Side-chain swaps in an antibody Fv modelled against a Kytococcus protein

The target was a polymerase nucleotidyl transferase domain-containing protein from Kytococcus, possibly a single domain of it: MLHTTPGRALARHRSELIALLARHGMTNPRVFGSVARREDVPGSDLDVLVDVTPQIDLLDLIDAAEEAEALLEVPVELVASRALRPGHEILRTAVAL

The starting Fv, numbered sequentially along each chain, was: VH: QVQLQQSDAELVKPGASVKISCKASGYTNTNYLMHWVKQKPEQGLEWIGYILPSYGLTKYNEKFKGKATLTADKSSSTAYMQLNSLTSEDSAVYFCKMNSLSYWGQGTTLTVSS VL: DIVMTQSQKFMSTSLGNRVSVTCKASQNVGSSLAWFQQKPGQSPKTLIYSASYRYSGVPDRFTGSGSGTDFTLTINNVQSEDLAEYFCQQYNSPPYTFGGGTKLEIK

Predicted complex (target, then binder):
Amino acid sequence: MLHTTPGRALARHRSELIALLARHGMTNPRVFGSVARREDVPGSDLDVLVDVTPQIDLLDLIDAAEEAEALLEVPVELVASRALRPGHEILRTAVAL
Amino acid sequence: QVQLQQSDAELVKPGASVKISCKASGYTNTNYLMHWVKQKPEQGLEWIGYILPSYGLTKYNEKFKGKATLTADKSSSTAYMQLNSLTSEDSAVYFCKMNSLSYWGQGTTLTVSS
Amino acid sequence: DIVMTQSQKFMSTSLGNRVSVTCKASQNVGSSLAWFQQKPGQSPKTLIYSASYRYSGVPDRFTGSGSGTDFTLTINNVQSEDLAEYFCQQYNSPPYTFGGGTKLEIK
């Protein structure tokens, strides 16, 4: 089975992904990592940075990531922005969806 | 709080089909994976597949392709699993569960008896 | 398919003891490993996710450890309500396979 790149999968499902994340209380989605650098290849993760309220925990992120993986058919990692120190490279370089 | 209510136990004859339902309540998000799991007393748990109801996307364990068909009705927050061409090997308790790690239904016992 | 092996089908212990339930994956699953508890006549309930994180409401006497292929659920200070069957499941890649289960008896 051929794997698409995460960037191509995102392009096909962008609005659906945004809506999925919003239903989990996850806002301001941005990409980082290989997709943001346009270096993604088949097998790469789609790395997504989100803002969450204090009620959203690691299990919520795991659940949303699994739903996103089902939608996009590529591995997805979700990171909450509050888990990163101010000035972190991811915060500076992430690209809005 | 989220609850998954499954349809009642079924007693059916070999060769028949059955459709088991799983209704979600207390959860307004239509974007969730509904997984189905088979449990036989001496054989443990087997993952059957999932459906993402918002998009009608399904993924099946190869072992259950042709045996199980997963559908959903978004407006009623209900997922369904149809099992076809039933044999005694299909006798089991079937669970729905929301996402990989979250809520489990109470189970539906299927007995296939000649 | 990734085969999940729980080598002990039955374990016996006494109240207050420590027990460890093991689970081995045939392939690296990273930390995408969950533990479930199933009491007689009930549906399974999540105990541990991401190999070592306790699900909401789970007592801290339940701990998970391991990564890759070897995982352990440890129950400290075993209580009478811990009479159950314990299953591991990998959720790294479909099909999402379960271990065969370990039934804990309390003397």
């Amino acid at each position: 089975m051929l794997h698409t790149t995460p960037g191509r999968a995102l392009a096909r499902h962008r609005s659906e992904l945004i809506a999925l994340l919003a239903r989990h209380g996850m806002t301001n989605p941005r990409v980082f990592g290989s997709v943001a650098r346009r270096e993604d290849v088949p097998g790469s993760d789609l790395d997504v940075l989100v803002d969450v309220t204090p009620q959203i925990d690691l299990l919520d992120l795991i659940d949303a990531a699994e739903e996103a993986e089902a939608l996009l058919e590529v591995p997805v990692e979700l990171v909450a922005s509050r888990a990163l120190r101010p000035g972190h490279e991811i915060l500076r370089t992430a690209v809005a969806l | 709080q989220v609850q998954l209510q499954q349809s009642d136990a079924e007693l059916v004859k070999p060769g028949a089909s059955v459709k088991i339902s799983c209704k979600a309540s207390g959860y307004t998000n239509t974007n969730y994976l509904m997984h189905w799991v088979k449990q036989k007393p001496e054989q443990g748990l087997e993952w059957i597949g999932y459906i993402l109801p918002s998009y009608g996307l399904t993924k099946y364990n190869e072992k259950f392709k042709g045996k199980a068909t997963l559908t959903a009705d978004k407006s009623s927050s209900t997922a369904y699993m149809q099992l076809n061409s039933l044999t005694s090997e299909d006798s089991a308790v079937y669970f729905c569960k929301m996402n990989s790690l979250s809520y489990w239904g109470q189970g539906t016992t299927l007995t296939v008896s000649s | 398919d990734i085969v999940m092996t729980q080598s002990q089908k039955f374990m016996s212990t006494s109240l207050g003891n420590r027990v460890s339930v093991t689970c081995k994956a045939s392939q690296n699953v990273g930390s995408s490993l969950a533990w479930f508890q199933q009491k007689p006549g009930q549906s399974p309930k999540t105990l541990i996710y991401s190999a070592s994180y306790r699900y909401s409401g789970v007592p801290d006497r339940f701990t998970g450890s391991g990564s890759g292929t070897d995982f352990t659920l440890t129950i400290n200070n075993v209580q009478s309500e811990d009479l159950a069957e314990y299953f591991c499941q990998q959720y790294n890649s479909p099909p999402y396979t379960f271990g065969g289960g370990t039934k804990l008896e309390i003397k």

All structures and outcomes here were computed, and no affinity was measured.

The first trial changed heavy-chain asparagine 99 to glycine and serine 102 to tyrosine, both in CDR-H3. Asn99 had rested against target Asp63 and hydrogen-bonded to Glu67, while Ser102 had hydrogen-bonded to Asp63. The prediction was essentially unchanged, and the starting design remained the baseline. Gly99 only grazed the target and heavy-chain Leu52 lost its packing on target Leu71, but Tyr102 lay against target Leu59, perhaps offsetting the losses.

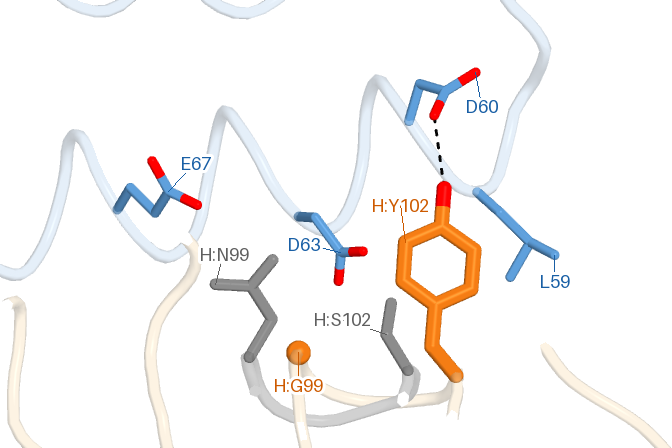
Heavy-chain asparagine 99 to glycine and serine 102 to tyrosine, with old side chains gray, new ones orange, and target Leu59, Asp60, Asp63 and Glu67 blue. Throughout, dashed lines are the polar contacts of just the one model drawn; the discussion ignores those that don't recur across predictions.

The second trial combined heavy-chain tyrosine 32 to phenylalanine and serine 100 to asparagine with light-chain tyrosine 91 to aspartate. Ser100 had hydrogen-bonded to target Glu66 through both backbone and side chain. Tyr32 had brushed target Glu67, and Tyr91 had brushed Ile62 and Glu66. The variant came out far behind in the prediction and could not be placed reliably. Repulsion between Asp91 and target Glu66 was one possible cause.

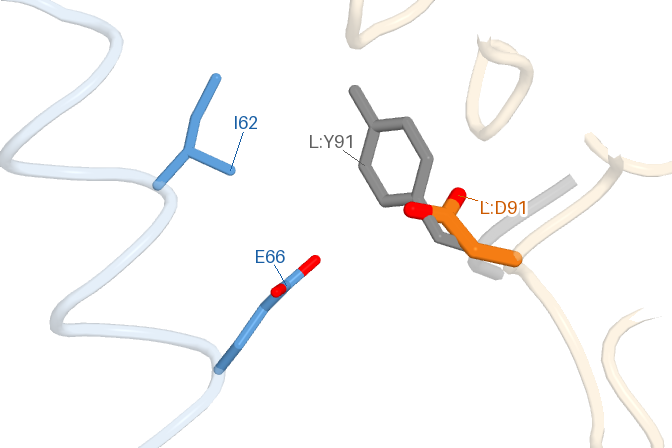
Light-chain tyrosine 91 to aspartate, overlaid on the baseline pose near target Ile62 and Glu66.

Next came heavy-chain tyrosine 27 to histidine, leucine 33 to phenylalanine and leucine 101 to aspartate. Tyr27 had lightly touched target His24 and Glu67, Leu33 had packed against Glu66, Glu67 and Ala70, and Leu101 had covered Leu59 and Ile62. The modelled interface deteriorated sharply, leaving no dependable pose. Burying a carboxylate against hydrophobic residues would be costly, although the larger ring at position 33 could also have interfered.

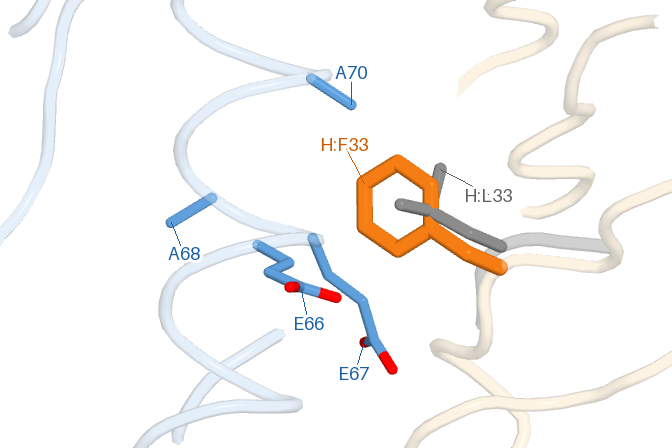
Heavy-chain leucine 33 to phenylalanine, overlaid on the baseline pose with target Glu66, Glu67, Ala68 and Ala70.

Heavy-chain leucine 33 to phenylalanine was then paired with serine 100 to glycine, altering two residues that met target Glu66. The pair was predicted to be very harmful, and the binding geometry became uncertain. Phenylalanine may have crowded the target helix, or glycine may have loosened CDR-H3.

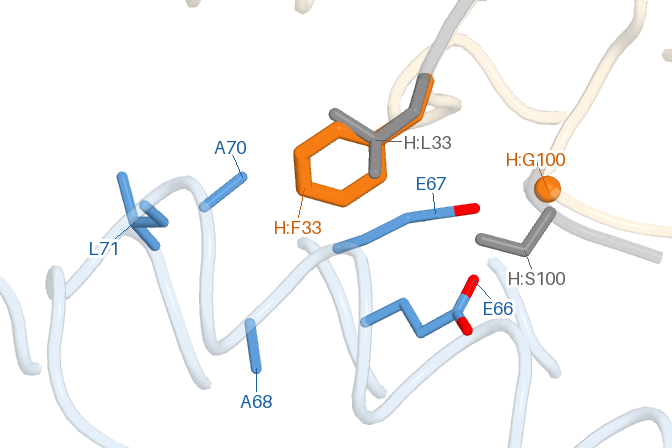
Heavy-chain leucine 33 to phenylalanine and serine 100 to glycine, superposed on the baseline pose with target Glu66, Glu67, Ala68, Ala70 and Leu71.

The fifth trial changed heavy-chain leucine 101 to glutamate and light-chain tyrosine 55 to phenylalanine. Both had packed against target Leu59, and Leu101 also against Ile62. The modelled interaction became much weaker, with no credible pose. Glutamate seemed the likelier cause, since it brought negative charge to a hydrophobic patch flanked by target Asp60 and Asp63, whereas phenylalanine removed only a hydroxyl.

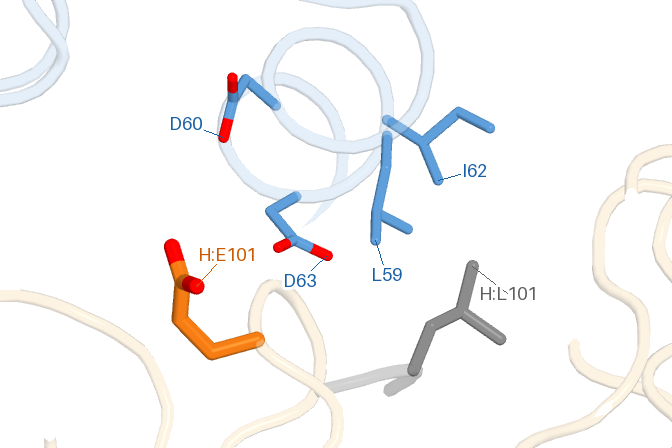
Heavy-chain leucine 101 to glutamate, overlaid on the baseline pose with target Leu59, Asp60, Ile62 and Asp63.

The sixth trial introduced heavy-chain tyrosine 55 to leucine and serine 102 to proline, with light-chain tyrosine 49 to serine. Tyr55, in CDR-H2, had lain against target Glu16 and Leu71 and hydrogen-bonded to the Glu16 backbone. Ser102 had bonded to target Asp63, and the framework residue Tyr49 had spanned Leu58, Leu59 and Ile62. This design fell far behind in the prediction and had no trustworthy placement. Removing aromatic rings at both ends of the interface probably mattered, and proline may have distorted CDR-H3.

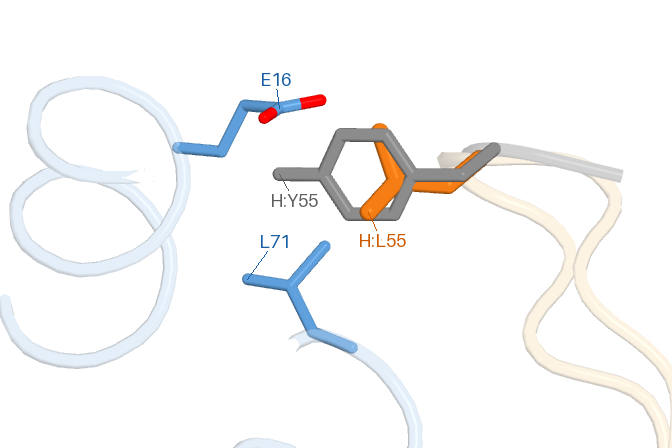
Heavy-chain tyrosine 55 to leucine, superposed on the baseline pose beside target Glu16 and Leu71.

Heavy-chain asparagine 31 to aspartate was tried with serine 100 to alanine. Asn31, in CDR-H1, had packed against target Leu20 and Arg23, and Ser100 had hydrogen-bonded to Glu66. The modelled interface improved, and this design became the baseline. Asp31 formed a salt bridge with target Arg23, and Ala100 kept the backbone bond to Glu66, suggesting that the serine hydroxyl was dispensable. The salt bridge may have outweighed the proximity of Asp31 to target Glu67 and the contacts lost by heavy-chain Asn29, Leu52 and Ser102.

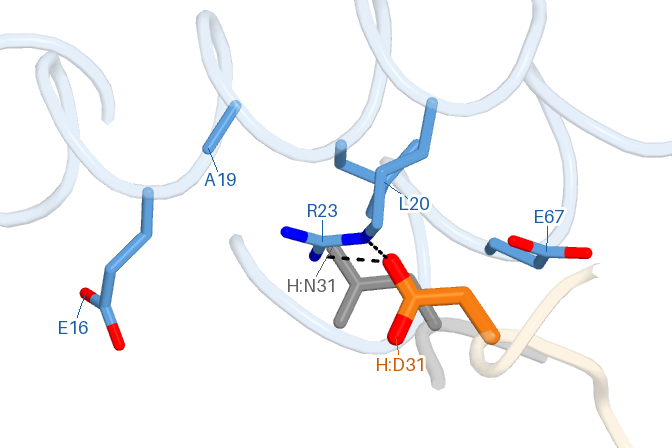
Heavy-chain asparagine 31 to aspartate, with target Glu16, Ala19, Leu20, Arg23 and Glu67.

The eighth trial changed heavy-chain leucine 57 to isoleucine and light-chain tyrosine 49 to tryptophan. Leu57 had rested on target Leu71, and Tyr49 on Leu58, Leu59 and Ile62. The modelled interaction was weaker, so neither swap was kept. Both replacements retained their partners, and the contacts offered little explanation beyond a lost hydrogen bond between heavy-chain Asn29 and target His24.

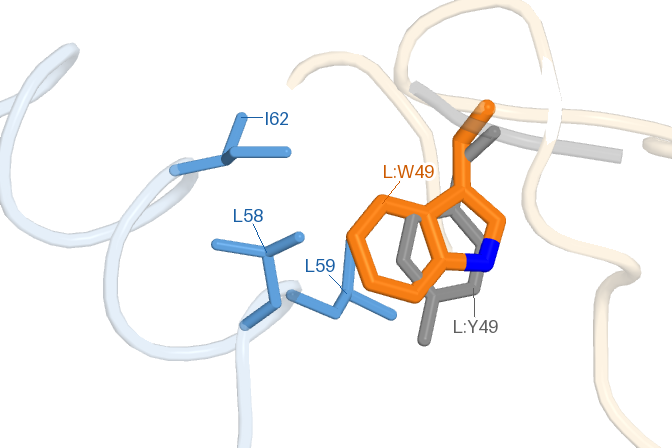
Light-chain tyrosine 49 to tryptophan, beside target Leu58, Leu59 and Ile62.

The ninth trial replaced rings that had packed on target Ala70 and Leu59, respectively, changing heavy-chain tyrosine 50 to valine and light-chain tyrosine 55 to glycine. The variant came out behind in the prediction. It adopted a different pose, with Val50 against target Leu59 and Gly55 making no consistent contact, so the rings may have helped fix the original orientation.

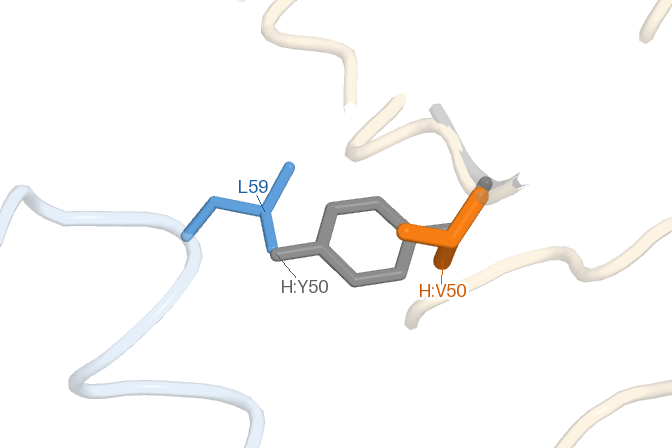
Heavy-chain tyrosine 50 to valine near target Leu59, with the baseline binder overlaid on the new pose.

Heavy-chain tyrosine 32 to tryptophan and leucine 52 to isoleucine were then combined with light-chain tyrosine 55 to arginine. Tyr32 had grazed target Glu67, Leu52 had grazed Glu67, Ala70 and Leu71, and Tyr55 had packed against Leu59. The swaps were together predicted to be severely harmful, although heavy-chain Ser102 regained its bond to target Asp63. Trp32 and Ile52 touched the target only lightly, and Arg55 scarcely reached Leu59. Lost hydrophobic cover may have contributed, but the contact changes seemed modest for so large a decline.

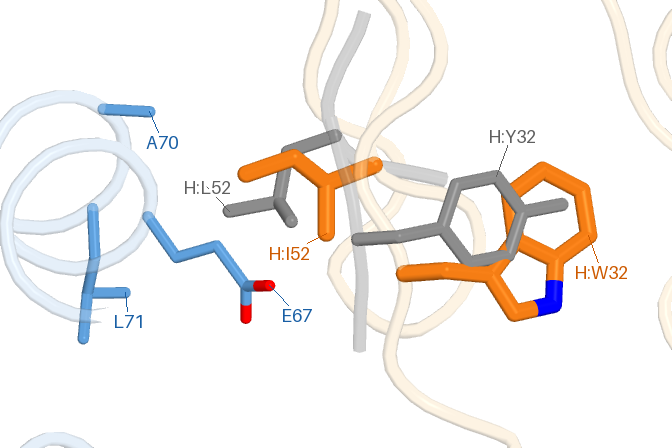
Heavy-chain leucine 52 to isoleucine and tyrosine 32 to tryptophan, with target Glu67, Ala70 and Leu71.

The eleventh trial changed heavy-chain tyrosine 55 to asparagine and light-chain tyrosine 91 to tryptophan. In this baseline, Tyr55 had packed on target Glu16 and Leu71 and hydrogen-bonded to Arg23, while Tyr91 had packed on Ile62. The modelled interface deteriorated greatly. Asn55 merely brushed target Leu71, Trp91 merely brushed Glu66, and heavy-chain Leu57 lost its packing on Leu71. Asparagine was probably too short to replace the ring, and tryptophan may have fitted poorly.

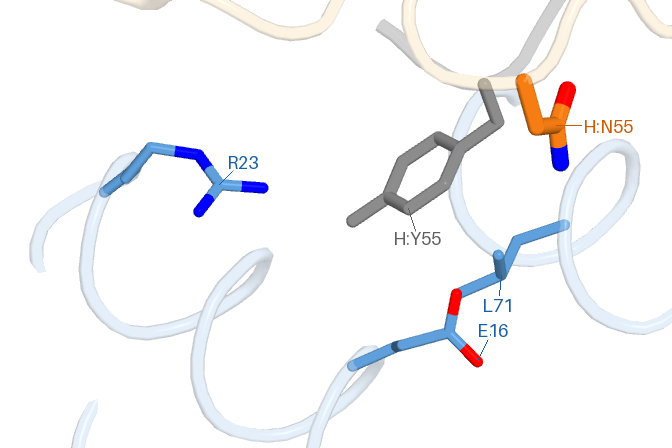
Heavy-chain tyrosine 55 to asparagine, with target Glu16, Arg23 and Leu71.

The twelfth trial made heavy-chain leucine 57 to histidine and leucine 101 to aspartate, with light-chain tyrosine 53 to valine. The old residues had covered, in turn, target Leu71, the Leu59 and Ile62 pair, and Leu58. The modelled interaction was far weaker, and no reliable pose emerged. Every variant with an acid at position 101 had now fared this way, consistent with a need for hydrophobic packing there, though each carried other swaps.

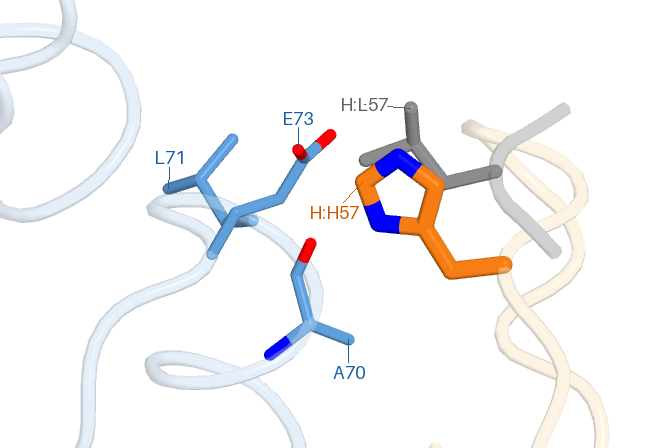
Heavy-chain leucine 57 to histidine, with target Ala70, Leu71 and Glu73.

Heavy-chain aspartate 31 to alanine was next combined with light-chain tyrosine 49 to arginine and tyrosine 91 to glycine. Asp31 had paired with target Arg23, Tyr49 had covered Leu58, Leu59 and Ile62, and Tyr91 had met Ile62. The prediction put this design far behind, without a convincing pose. Stripping both rings from the hydrophobic patch was a plausible cause, which could not be separated from the lost salt bridge.

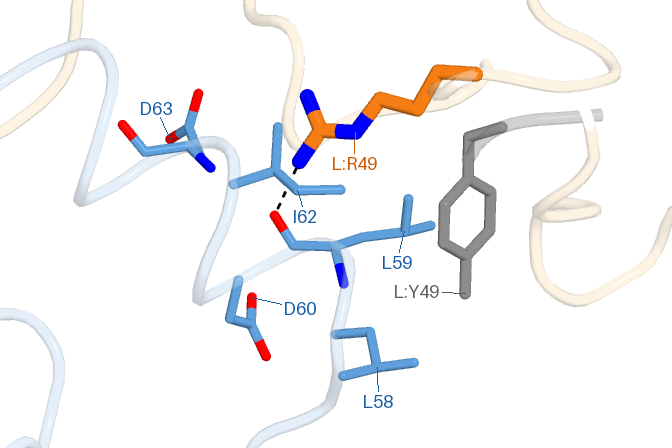
Light-chain tyrosine 49 to arginine, with target Leu58, Leu59, Asp60, Ile62 and Asp63.

The fourteenth trial paired heavy-chain leucine 57 to isoleucine with light-chain proline 94 to tyrosine. Leu57 had packed on target Leu71, while Pro94, in CDR-L3, had just reached Glu69. The modelled interaction grew stronger, and both swaps entered the baseline. Ile57 packed against target Ala70 as well as Leu71, Tyr94 skimmed Glu66 and Glu69, and light-chain Tyr96 gained a hydrogen bond to Glu66. Tyr94 may therefore have acted by repositioning its loop. Since Ile57 had also appeared in the eighth trial, its effect apparently depended on, or was outweighed by, the accompanying swap.

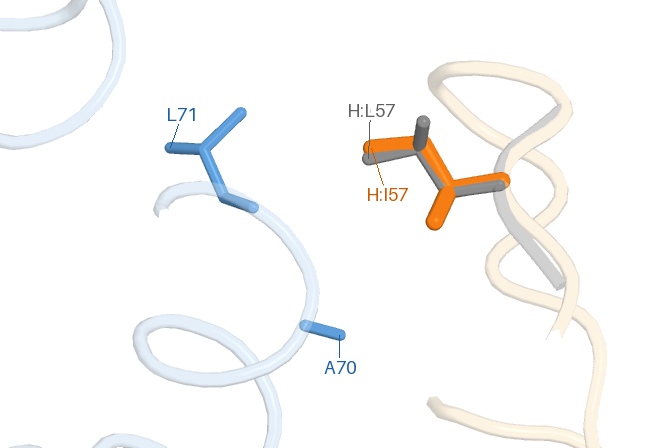
Heavy-chain leucine 57 to isoleucine, beside target Ala70 and Leu71.

The fifteenth trial changed heavy-chain aspartate 31 to leucine, proline 53 to alanine and serine 102 to arginine. Asp31 had bridged to target Arg23 while lying near Glu67, Pro53 had made no steady contact, and Ser102 had only grazed Leu59 and Asp63. The variant came out ahead in the prediction and became the baseline. Arg102 formed salt bridges with target Asp60 and Asp63 and packed against Leu59, while Leu31 packed on Leu20 and Arg23. Ala53 still made no steady contact, but heavy-chain Leu52 settled against target Ala70 and Leu71, and Asn99 bonded to Glu67. Better charge matching was a likely explanation, with a cation added beside acids and an anion removed from near Glu67, though no swap was isolated.

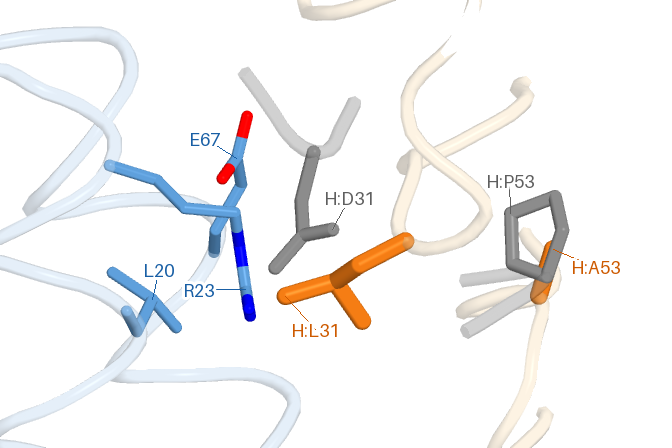
Heavy-chain aspartate 31 to leucine and proline 53 to alanine, with target Leu20, Arg23 and Glu67.

Heavy-chain asparagine 29 to phenylalanine, leucine 31 to asparagine and asparagine 99 to glycine were then tried together. Asn29 had brushed target Arg23, Leu31 had packed on Leu20 and Arg23, and Asn99 had engaged Asp63 and Glu67. The set was predicted to be harmless but no more, and the baseline stood. Phe29 found no steady partner and Gly99 only grazed target Glu66, while Asn31 hydrogen-bonded to Arg23 and, through backbone, to His24. These bonds and new packing by heavy-chain Tyr32 and Ile57 may have balanced packing lost by Leu52 and Tyr55.

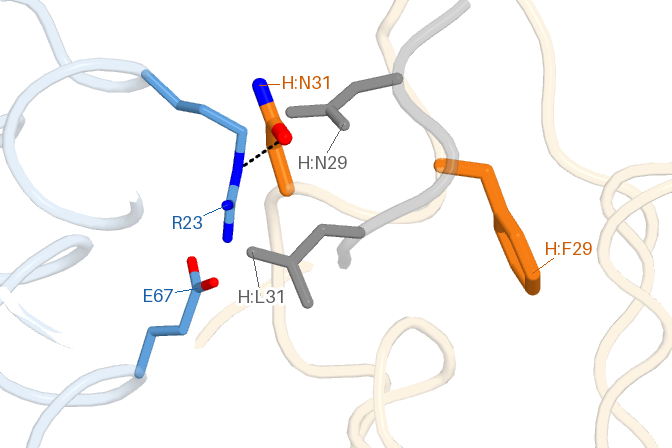
Heavy-chain leucine 31 to asparagine and asparagine 29 to phenylalanine near target Arg23 and Glu67, with the baseline binder overlaid on the new pose.

The seventeenth trial made heavy-chain asparagine 29 to phenylalanine and leucine 31 to asparagine alone, again altering the residues beside target Arg23. The modelled interaction held level, and the swaps were not retained. Asn31 made the same bonds, Phe29 again lacked a partner, and heavy-chain Asn99 now hydrogen-bonded to target Asp63. Comparison with the preceding trial suggested that the Asn99 side chain added little in this setting.

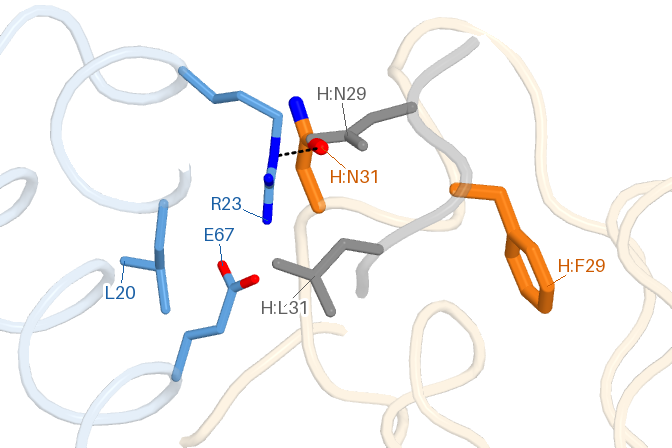
Heavy-chain leucine 31 to asparagine and asparagine 29 to phenylalanine, with target Leu20, Arg23 and Glu67.

The best design was that of the fifteenth trial, which came out far ahead of the start and had a confidently predicted interface. It carried heavy-chain Leu31, Ala53, Ile57, Ala100 and Arg102, and light-chain Tyr94: VH: QVQLQQSDAELVKPGASVKISCKASGYTNTLYLMHWVKQKPEQGLEWIGYILASYGITKYNEKFKGKATLTADKSSSTAYMQLNSLTSEDSAVYFCKMNALRYWGQGTTLTVSS VL: DIVMTQSQKFMSTSLGNRVSVTCKASQNVGSSLAWFQQKPGQSPKTLIYSASYRYSGVPDRFTGSGSGTDFTLTINNVQSEDLAEYFCQQYNSYPYTFGGGTKLEIK

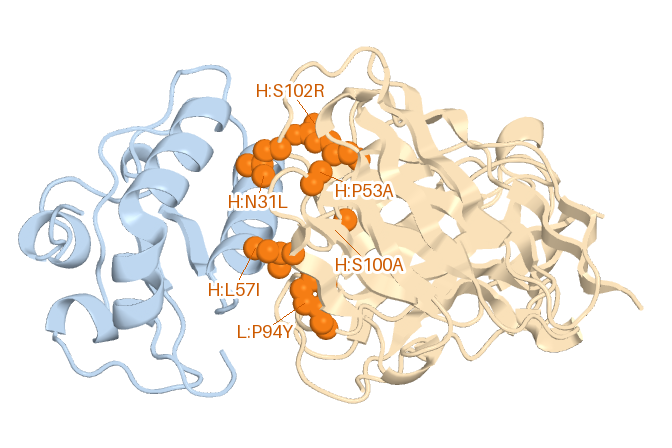
The final complex, with the target pale blue, the binder pale orange and side chains differing from the start as orange spheres.

Overall, the predictions favored hydrophobic cover at both ends of an acidic helical face, although combined swaps left individual contributions uncertain. Target Leu58, Leu59 and Ile62 were best matched by heavy-chain Leu101 and light-chain Tyr49, Tyr53 and Tyr55. Target Ala70 and Leu71 suited tyrosines at heavy-chain positions 50 and 55 and aliphatic residues at 52 and 57. Between these patches, the preferred design offered heavy-chain Arg102 to target Asp60 and Asp63, and hydrogen bonds to Glu66 from heavy-chain His35, the Ala100 backbone and light-chain Tyr96. Heavy-chain position 31 accommodated packing or polar contact with target Arg23, and position 99 tolerated glycine. The predictions argued against designs with an acid at heavy-chain 101, phenylalanine at heavy-chain 33, a replacement for light-chain Tyr91, or small or charged residues in place of the tyrosines covering the hydrophobic patches.